Reading a small helical binder, one swap at a time

The target is an aminoglycoside phosphotransferase domain-containing protein from Aspergillaceae; the sequence shown may be only one of its domains.

Target sequence: MDYPHVILQFLKVADVCKHLAAWKGDIIGGVDRHQLLERYLVKGNSKMADALSPQQLLKDCTEMSMDVSTFVFYHCDLGPTNILVNTSTGSGHHRLELAGYVPIEWVRTKFRLSAGMDFNYGDEDSKKDWRRRVAQHLKRMGYRDVVDAWWKFQHS

Starting binder sequence: MMEAIYRILAKRGVSGDLESALVIIAILPVNKDSFSEDQIEEILAKALEIVEDFLSSGSSSPKEQQKLMAKIYKRVVKERNELKRRKQ

Folding the sequences together gives this model.
Amino acid sequence: MDYPHVILQFLKVADVCKHLAAWKGDIIGGVDRHQLLERYLVKGNSKMADALSPQQLLKDCTEMSMDVSTFVFYHCDLGPTNILVNTSTGSGHHRLELAGYVPIEWVRTKFRLSAGMDFNYGDEDSKKDWRRRVAQHLKRMGYRDVVDAWWKFQHS
Amino acid sequence: MMEAIYRILAKRGVSGDLESALVIIAILPVNKDSFSEDQIEEILAKALEIVEDFLSSGSSSPKEQQKLMAKIYKRVVKERNELKRRKQ
Repeated sequence: MDYPHVILQFLKVADVCKHLAAWKGDIIGGVDRHQLLERYLVKGNSKMADALSPQQLLKDCTEMSMDVSTFVFYHCDLGPTNILVNTSTGSGHHRLELAGYVPIEWVRTKFRLSAGMDFNYGDEDSKKDWRRRVAQHLKRMGYRDVVDAWWKFQHS
Repeated sequence: MMEAIYRILAKRGVSGDLESALVIIAILPVNKDSFSEDQIEEILAKALEIVEDFLSSGSSSPKEQQKLMAKIYKRVVKERNELKRRKQ
């Protein structure tokens, strides 16, 4: 897959995120209203058994200054090799907890944080460039991020 | 073309236009050997239209949407696991 074809893929990923986010929810959590397997929404050193529960996620997202008045559908395993619409999840995970509802800012914020969102072709700068372009396109579509608050949360 | 896909999904217990559309969106790319790229784009566009009509109708609350998505995504996971098993 050459570089121009890869650039077109980030536009499709952002469009998939937009289509998913059109679905609203009334709580944060997995699709079955239980835990959401989104490790980036938890402190790295957390020892809580219910760290990924709706109640704890709500508290943590509120602390990160996200808009918790509405929640949007989101798939936690969206990346260049795990596009929900175009490819199966690359990890082999077929679990209900990999999708669910998050504050809208998370949709863009994760692309700015997660190395798992890096494109796996090219040198290190090209890999990060892909997810940065997805985040930039989401910004143009009106999505905000909370990257600074996320780092403060992780070190608090 | 859509009728053939819906018959397959109905045989597997998937019913209703919206449920079928969501399953199609999730699993059609995995099954693209059976369809041309143009057919895949047409099928996805029709499925997304059904979803967009539902969401824009204003007839469902966030709570109702979340309940429906839980049902549909549970089916999607089941269908993906079944497709993966058949390809092994």

Structures and effects alike are computed, not measured: each effect comes from comparing how a structure prediction model rates the interface before and after a change.

Problem: The starting binder is our first template, the design each variant is compared with. Three swaps are made together: L to A at position 22, Q to H at position 66 and Y to L at position 73. On helix 2, L22 packs on the target's W23. On helix 4, Q66 packs on the target's G25 and Y101 and its side chain H-bonds to the backbone of D26, while Y73 packs on the target's V31, H75, L96 and A99 and H-bonds to H75. Is this trio likely to be harmful to binding?

Solution: Yes, likely very harmful, by prediction. The model can no longer place the binder with confidence, so there are no new contacts to read. One likely factor is that leucine at 73 cannot form the H-bond that tyrosine made, but the three swaps can't be separated. The template stays.

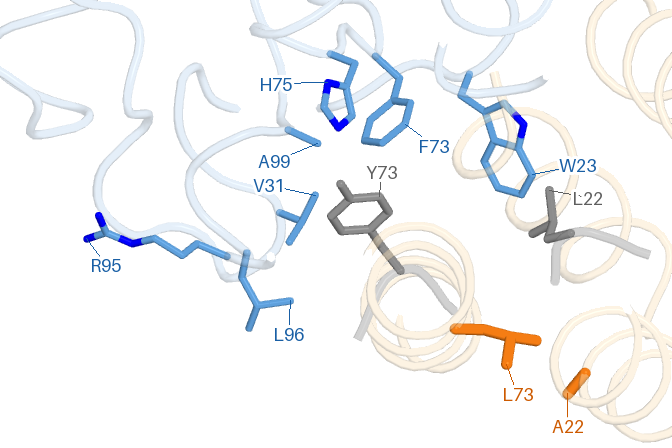
Close-up of Y73L and L22A laid onto the earlier design's pose, old side chains gray, new ones orange and target residues blue, including W23, V31 and H75. Only one of the repeated predictions is pictured each time, with dashes for its possible hydrogen bonds; only those that persist from model to model count as bonds in the text.

Problem: Now take K to Y at position 63, Q to I at position 66 and K to Y at position 84, all on helix 4. K63 packs on the target's D26, Q66 makes the contacts just described, and K84 only grazes the target's T89. I hope you don't mind my asking, but does this trio reduce how well the binder holds onto the target?

Solution: Yes, the predicted hold is greatly reduced, and again no trustworthy pose emerges. Isoleucine has no polar group with which to replace glutamine's H-bond to the target, which may be part of the trouble. The template is unchanged.

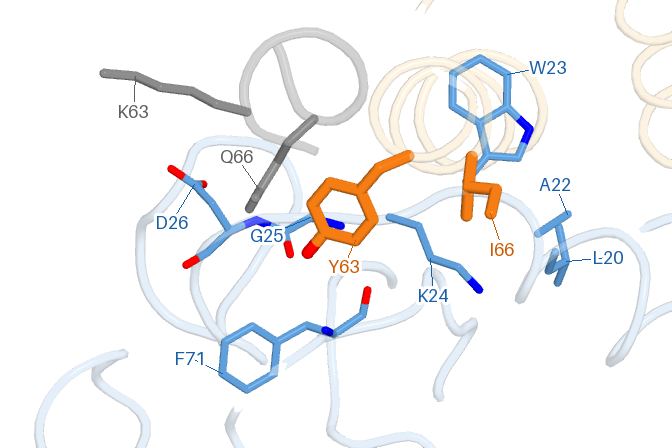
Close-up of Q66I and K63Y laid onto the earlier design's pose, with target residues including W23, K24, G25 and D26.

Problem: P29 sits on helix 2, brushing the target's V85 and N86 without a firm contact. Is P to V at position 29 a gain-of-affinity substitution?

Solution: Yes, predicted affinity improves. V29 itself makes no steady contact, but the binder shifts. M2 now packs on the target's V13, Y6 on its K12, and D17 forms a salt bridge with its K18. In exchange, V51 and L55 let go of the target's W23, and L55 also leaves A22. The benefit is probably indirect; the contacts don't say why valine brings it about. This variant becomes the template.

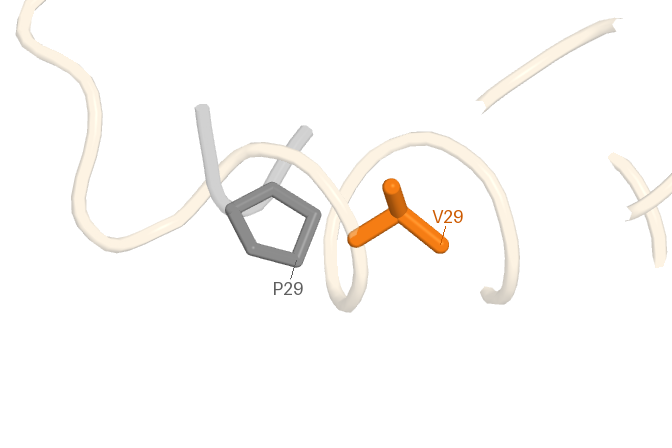
Close-up of P29V, with the old binder laid onto the new pose; no target residue is close enough to be drawn.

Problem: L68, on helix 4, packs on the target's W23. Should I prioritize L to S at position 68 when choosing which binders to make?

Solution: No, deprioritize it; binding is predicted to fall sharply. S68 has no steady contact, and D17 loses its hold on the target's K18, H19 and A22. V23 and I24 pick up contacts with the target's V16, W23 and F73, but these don't compensate. Serine is small and polar, a poor stand-in for leucine against a large aromatic ring, which probably explains much of the loss. The template stays.

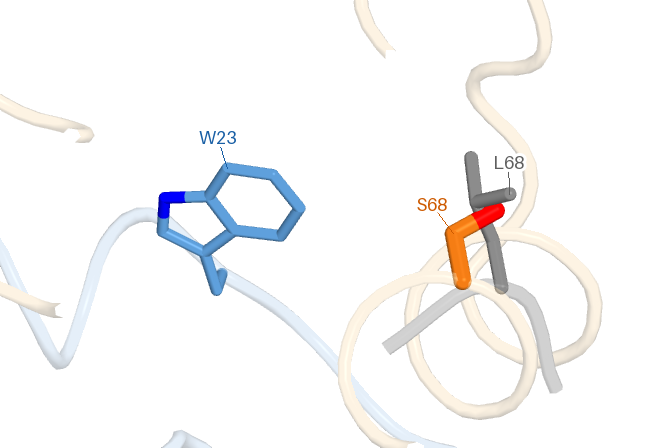
Close-up of L68S beside the target's W23.

Problem: K32 lies in the loop after helix 2 and has no steady contact with the target in the template. Is K to S at position 32 likely to be harmful to binding?

Solution: Yes, likely very harmful, according to the prediction. S32 does pack on the target's L84, yet the whole pose shifts. M2, Y6 and D17 lose their contacts with the target's V13, K12 and K18, while A21 gains W23, Y73 gains H75 and K74 pairs with the target's D32. The serine's own contact doesn't explain the drop; the lost contacts elsewhere may. The swap is dropped.

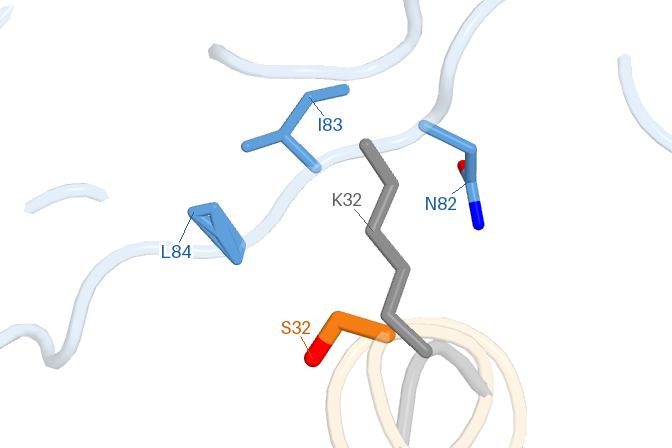
Close-up of K32S, with the old binder laid onto the new pose and the target's N82, I83 and L84 drawn.

Problem: D17, on helix 2, forms a salt bridge with the target's K18, H-bonds to H19, and packs on H19 and A22. I hope you don't mind my asking, but does D to P at position 17 reduce how well the binder holds onto the target?

Solution: Yes, the modelled hold is reduced by a wide margin. P17 merely grazes the target's H19 and W23. Nearby, L18 loses its backbone H-bond to W23 and its packing on A22, and M2 leaves V13; A21 gains W23. Proline carries no charge to pair with K18, a likely part of the cost. The template holds.

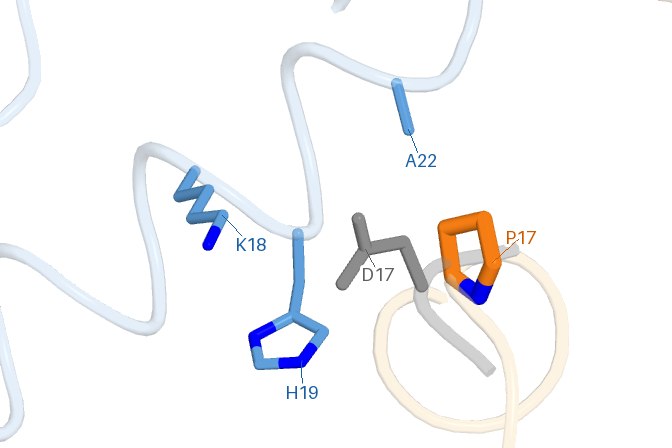
Close-up of D17P with the target's K18, H19 and A22.

Problem: N31, near the end of helix 2, makes no steady contact with the target. Is N to F at position 31 a gain-of-affinity substitution?

Solution: No, it strongly reduces predicted affinity. F31 only skims the target's V13 and L78, and the pose shifts. A21, I27 and L28 gain the target's W23, V16 and L20, but M2, Y6 and D17 lose V13, K12 and K18. The bulky ring may simply be hard to accommodate here. The template remains.

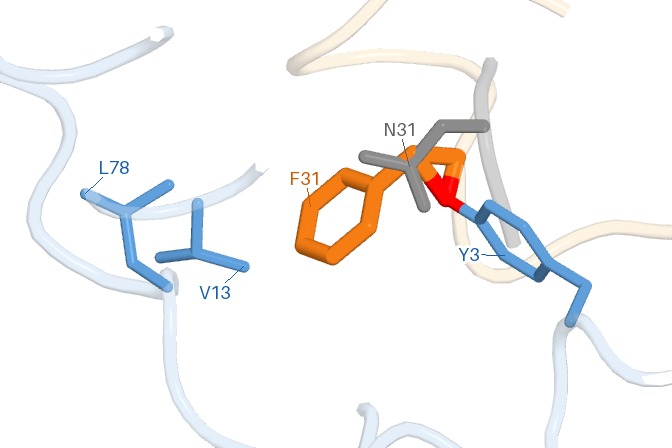
Close-up of N31F, with the old binder laid onto the new pose and the target's Y3, V13 and L78 drawn.

Problem: Three swaps come together: S to T at position 20, L to A at position 22 and R to K at position 75. S20 packs on the target's H19, L22 packs on W23, and R75, on helix 4, touches nothing steadily. Should I prioritize this trio when choosing which binders to make?

Solution: No, deprioritize it; predicted binding falls. T20 keeps H19 and K75 is as idle as R75, but A22 is too short to keep leucine's contact with W23. D17 also loses K18, H19 and A22 of the target. A21 gains W23, and K32 gains D77 and the backbone of N82. Which swap is to blame can't be told. The template stays.

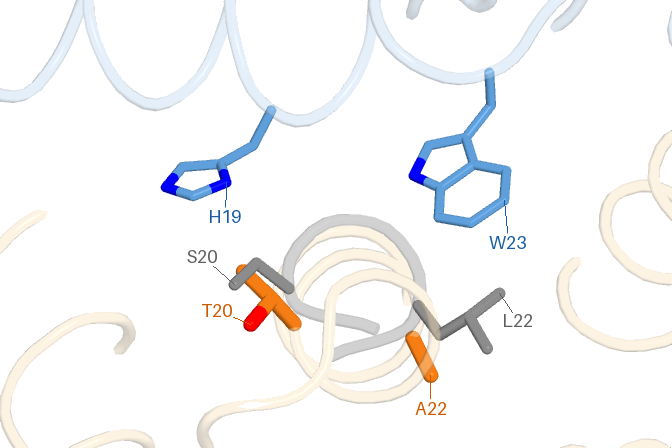
Close-up of S20T and L22A with the target's H19 and W23.

Problem: The next trio is L to A at position 28, F to Y at position 54 and I to E at position 72. L28, on helix 2, packs on the target's H75 and L78; F54, on helix 3, and I72, on helix 4, both pack on W23. Is this trio likely to be harmful to binding?

Solution: Yes, likely very harmful, the model suggests, and it finds no pose it can trust. Glutamate's charge is an unlikely match for the face of W23 that isoleucine covered, though the other two swaps may share the blame. Nothing is carried forward.

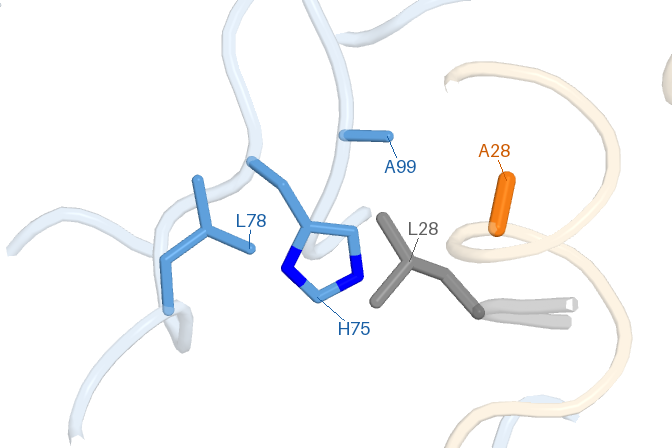
Close-up of L28A laid onto the earlier design's pose, with the target's H75, L78 and A99.

Problem: P62, at the start of helix 4, packs on the target's K24 and G25. I hope you don't mind my asking, but does P to R at position 62 reduce how well the binder holds onto the target?

Solution: Yes, the hold is expected to be much reduced. R62 has no steady contact and the pose shifts: M2 loses V13, and D17 loses K18 and H19. Gains by A70, Y73 and K74 at the target's V31, H75 and D32 don't make up for it. Arginine and the target's K24 are both positive, so repulsion is a plausible cause. The template is kept.

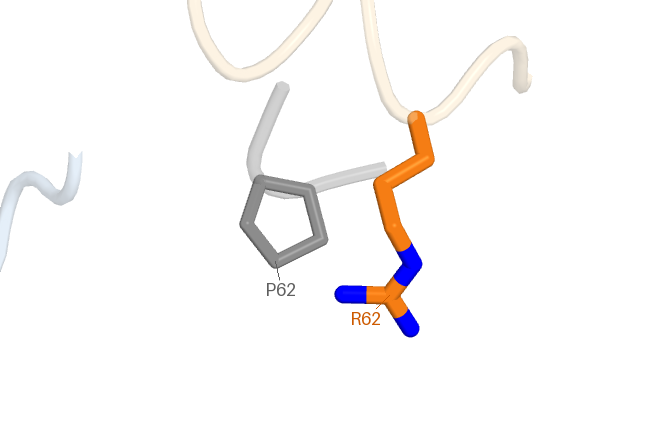
Close-up of P62R, with the old binder laid onto the new pose; no target residue is close enough to be drawn.

Problem: L22 packs on the target's W23 from helix 2. Is L to G at position 22 a gain-of-affinity substitution?

Solution: No, it greatly reduces predicted affinity. G22 makes no steady contact, and the binder settles in a different pose. Glycine has no side chain and tends to loosen helices, which may matter as much as the lost contact. The template stands.

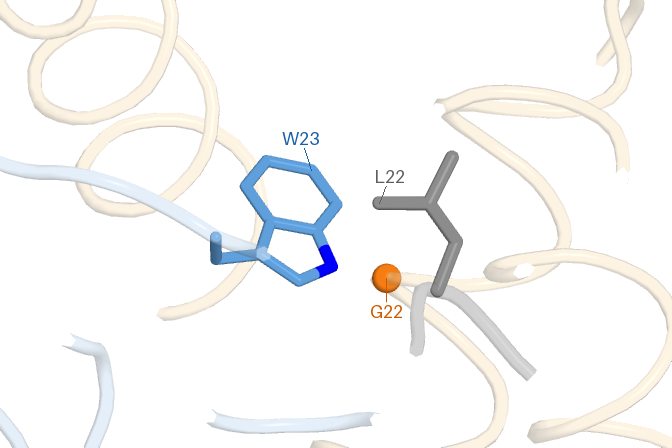
Close-up of L22G beside the target's W23.

Problem: Consider L to F at position 18, L to A at position 22 and K to Q at position 63 together. L18 packs on the target's A22 and W23 and its backbone H-bonds to W23; L22 packs on W23; K63 packs on D26. Should I prioritize this trio when choosing which binders to make?

Solution: Yes, prioritize it; predicted binding rises. F18 keeps all of L18's contacts and Q63 keeps D26, while A22 touches nothing steadily. K32 now packs on the target's N82 and H-bonds to its backbone, and A70 packs on V31; Q66 gives up packing on I27. Phenylalanine's aromatic ring may suit W23 well, but the swaps arrived together and none can claim the credit. All three enter the template.

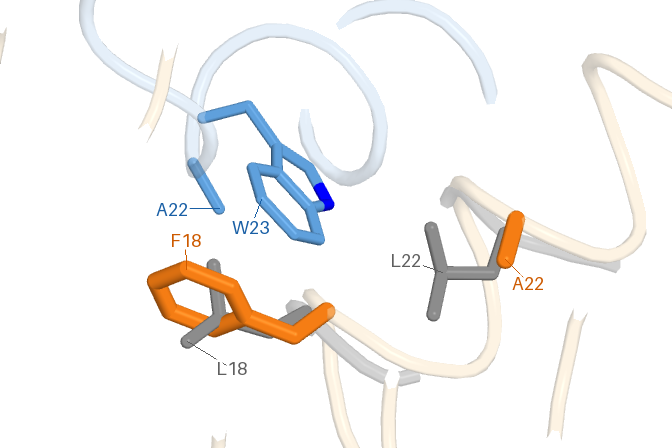
Close-up of L18F and L22A with the target's A22 and W23.

Problem: Q63 packs on the target's D26. Is Q to K at position 63, which restores the original lysine, likely to be harmful to binding?

Solution: No, likely neutral, by prediction. K63 packs on D26 just as Q63 does. Lysine's positive charge might have been expected to help beside an aspartate, but no salt bridge appears. This also suggests that position 63 added little to the previous gain. The template keeps Q63.

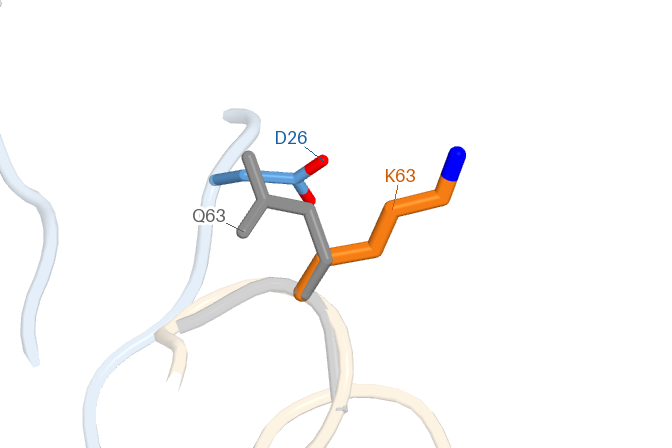
Close-up of Q63K beside the target's D26.

Problem: Now F to L at position 18, Q to H at position 66 and L to S at position 68 are combined. F18 holds the target's A22 and W23; Q66 packs on G25 and Y101 and H-bonds to the backbone of D26 and I27; L68 packs on W23. I hope you don't mind my asking, but does this trio reduce how well the binder holds onto the target?

Solution: Yes, the predicted hold is reduced severely, with no reliable pose. L68S alone was costly in the earlier template, so the loss of leucine's greasy surface beside W23 is a likely contributor. The shares of the other two stay unknown. The template is unchanged.

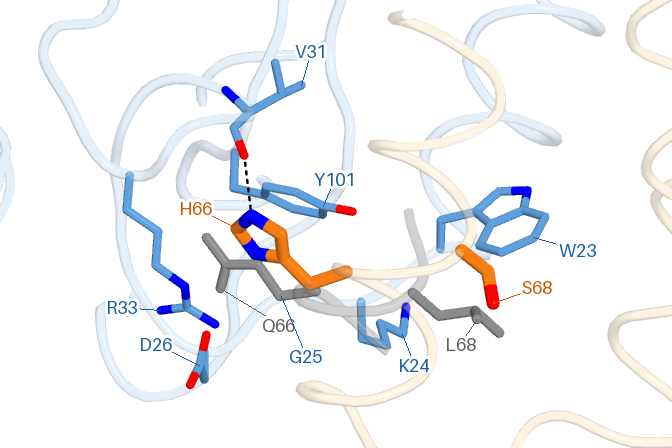
Close-up of Q66H and L68S, with target residues including W23, G25, D26 and Y101.

Problem: Next come N to S at position 31, Q to I at position 66 and M to L at position 69. N31 grazes the target's N82, Q66 has the packing and H-bonds just described, and M69 packs on W23 and F73. Is this trio a gain-of-affinity substitution?

Solution: No, it reduces predicted affinity, and by a lot. L69 keeps both contacts and S31 still only grazes the target, at N82 and N86. I66 packs on G25 and D26 but loses Y101 and, being nonpolar, the H-bonds, a plausible source of harm. The pose also shifts, and D17 trades K18, H19 and A22 for W23. The template stays.

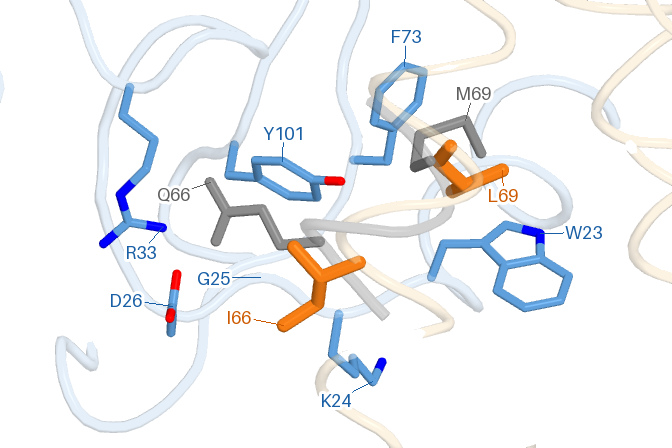
Close-up of Q66I and M69L, with target residues including W23, D26, F73 and Y101.

Problem: Here the swaps are E to G at position 3, Q to N at position 66 and A to D at position 70. E3, on helix 1, grazes the target's Q9; Q66 has the contacts given above; A70 packs on V31. Should I prioritize this trio when choosing which binders to make?

Solution: No, deprioritize it; binding is predicted to fall steeply. G3 touches nothing steadily. N66 H-bonds to the target's D26 and Y101, but loses G25 and the H-bonds to the backbone of D26 and I27. D70 still packs on V31, where a charge beside a greasy side chain is probably unwelcome. The blame can't be divided. The template holds.

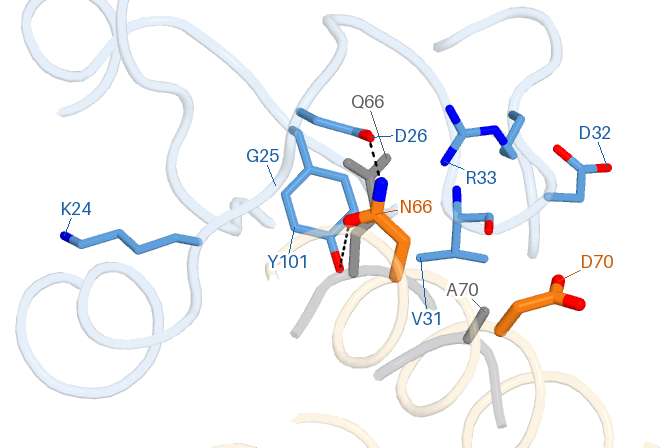
Close-up of Q66N and A70D, with target residues including G25, D26, V31 and Y101.

Problem: Finally, take Y to E at position 6, S to T at position 20 and N to S at position 31. Y6, on helix 1, packs on the target's K12 and V16; S20 packs on H19; N31 grazes N82. Is this trio likely to be harmful to binding?

Solution: Yes, likely harmful, by prediction. E6 gains a salt bridge with K12 but loses V16, and M2 loses V13. T20 and S31 touch what their predecessors did. I25, Q63 and K74 gain contacts with the target's L20, D26 and D32, without rescuing the variant. The new salt bridge may not repay the lost nonpolar packing, though the trio hides each swap's share. The template stays.

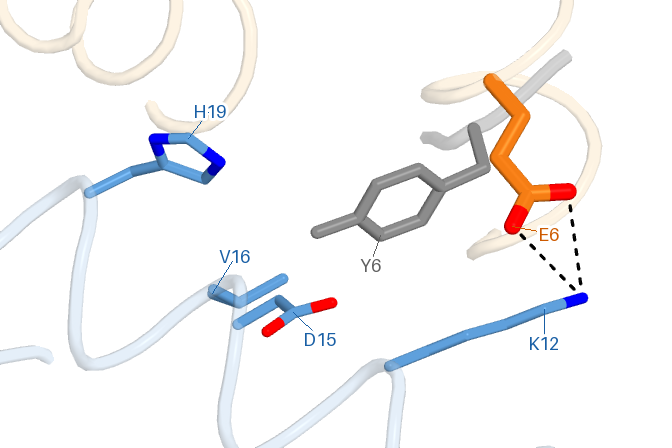
Close-up of Y6E with the target's K12, D15, V16 and H19.

The overall best is therefore the template carrying P29V, L18F, L22A and K63Q, predicted to be far better than the starting binder.

Final binder sequence: MMEAIYRILAKRGVSGDFESAAVIIAILVVNKDSFSEDQIEEILAKALEIVEDFLSSGSSSPQEQQKLMAKIYKRVVKERNELKRRKQ

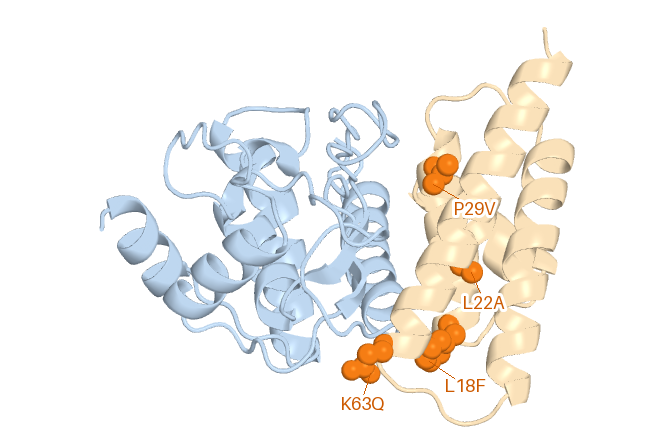
The whole final complex, target pale blue and binder pale orange, with the side chains that differ from the start as orange spheres.

What do the predictions favor against this target? Above all, cover its W23 with nonpolar side chains. F18, F54, L68, M69 and I72 all pack there in the final model. Leucine at 68 has the clearest support, since serine alone costs a great deal. Phenylalanine at 18 came in with a gain, but was never tested by itself.

Around that center, polar groups need exact partners. Aspartate at 17 meets the target's K18 and H19, and proline there is costly. Glutamine at 66 reaches the backbone of D26 and I27; histidine, isoleucine and asparagine all appear in losing variants, though always in company. Tyrosine at 73, which H-bonds to E97 in the final model, carries the same caveat.

Some positions matter for reasons other than direct contact. Valine at 29 helps without touching the target, and lysine at 32 is worth keeping. At 31, phenylalanine does harm, while serine has been seen only in losing groups. At 22, alanine is acceptable alongside the final design's other changes, but glycine was costly in the earlier template. Position 63 takes lysine or glutamine equally well.

Avoid arginine at 62, beside the target's K24, and be wary of placing charges against W23 or V31, where the evidence comes only from combined swaps.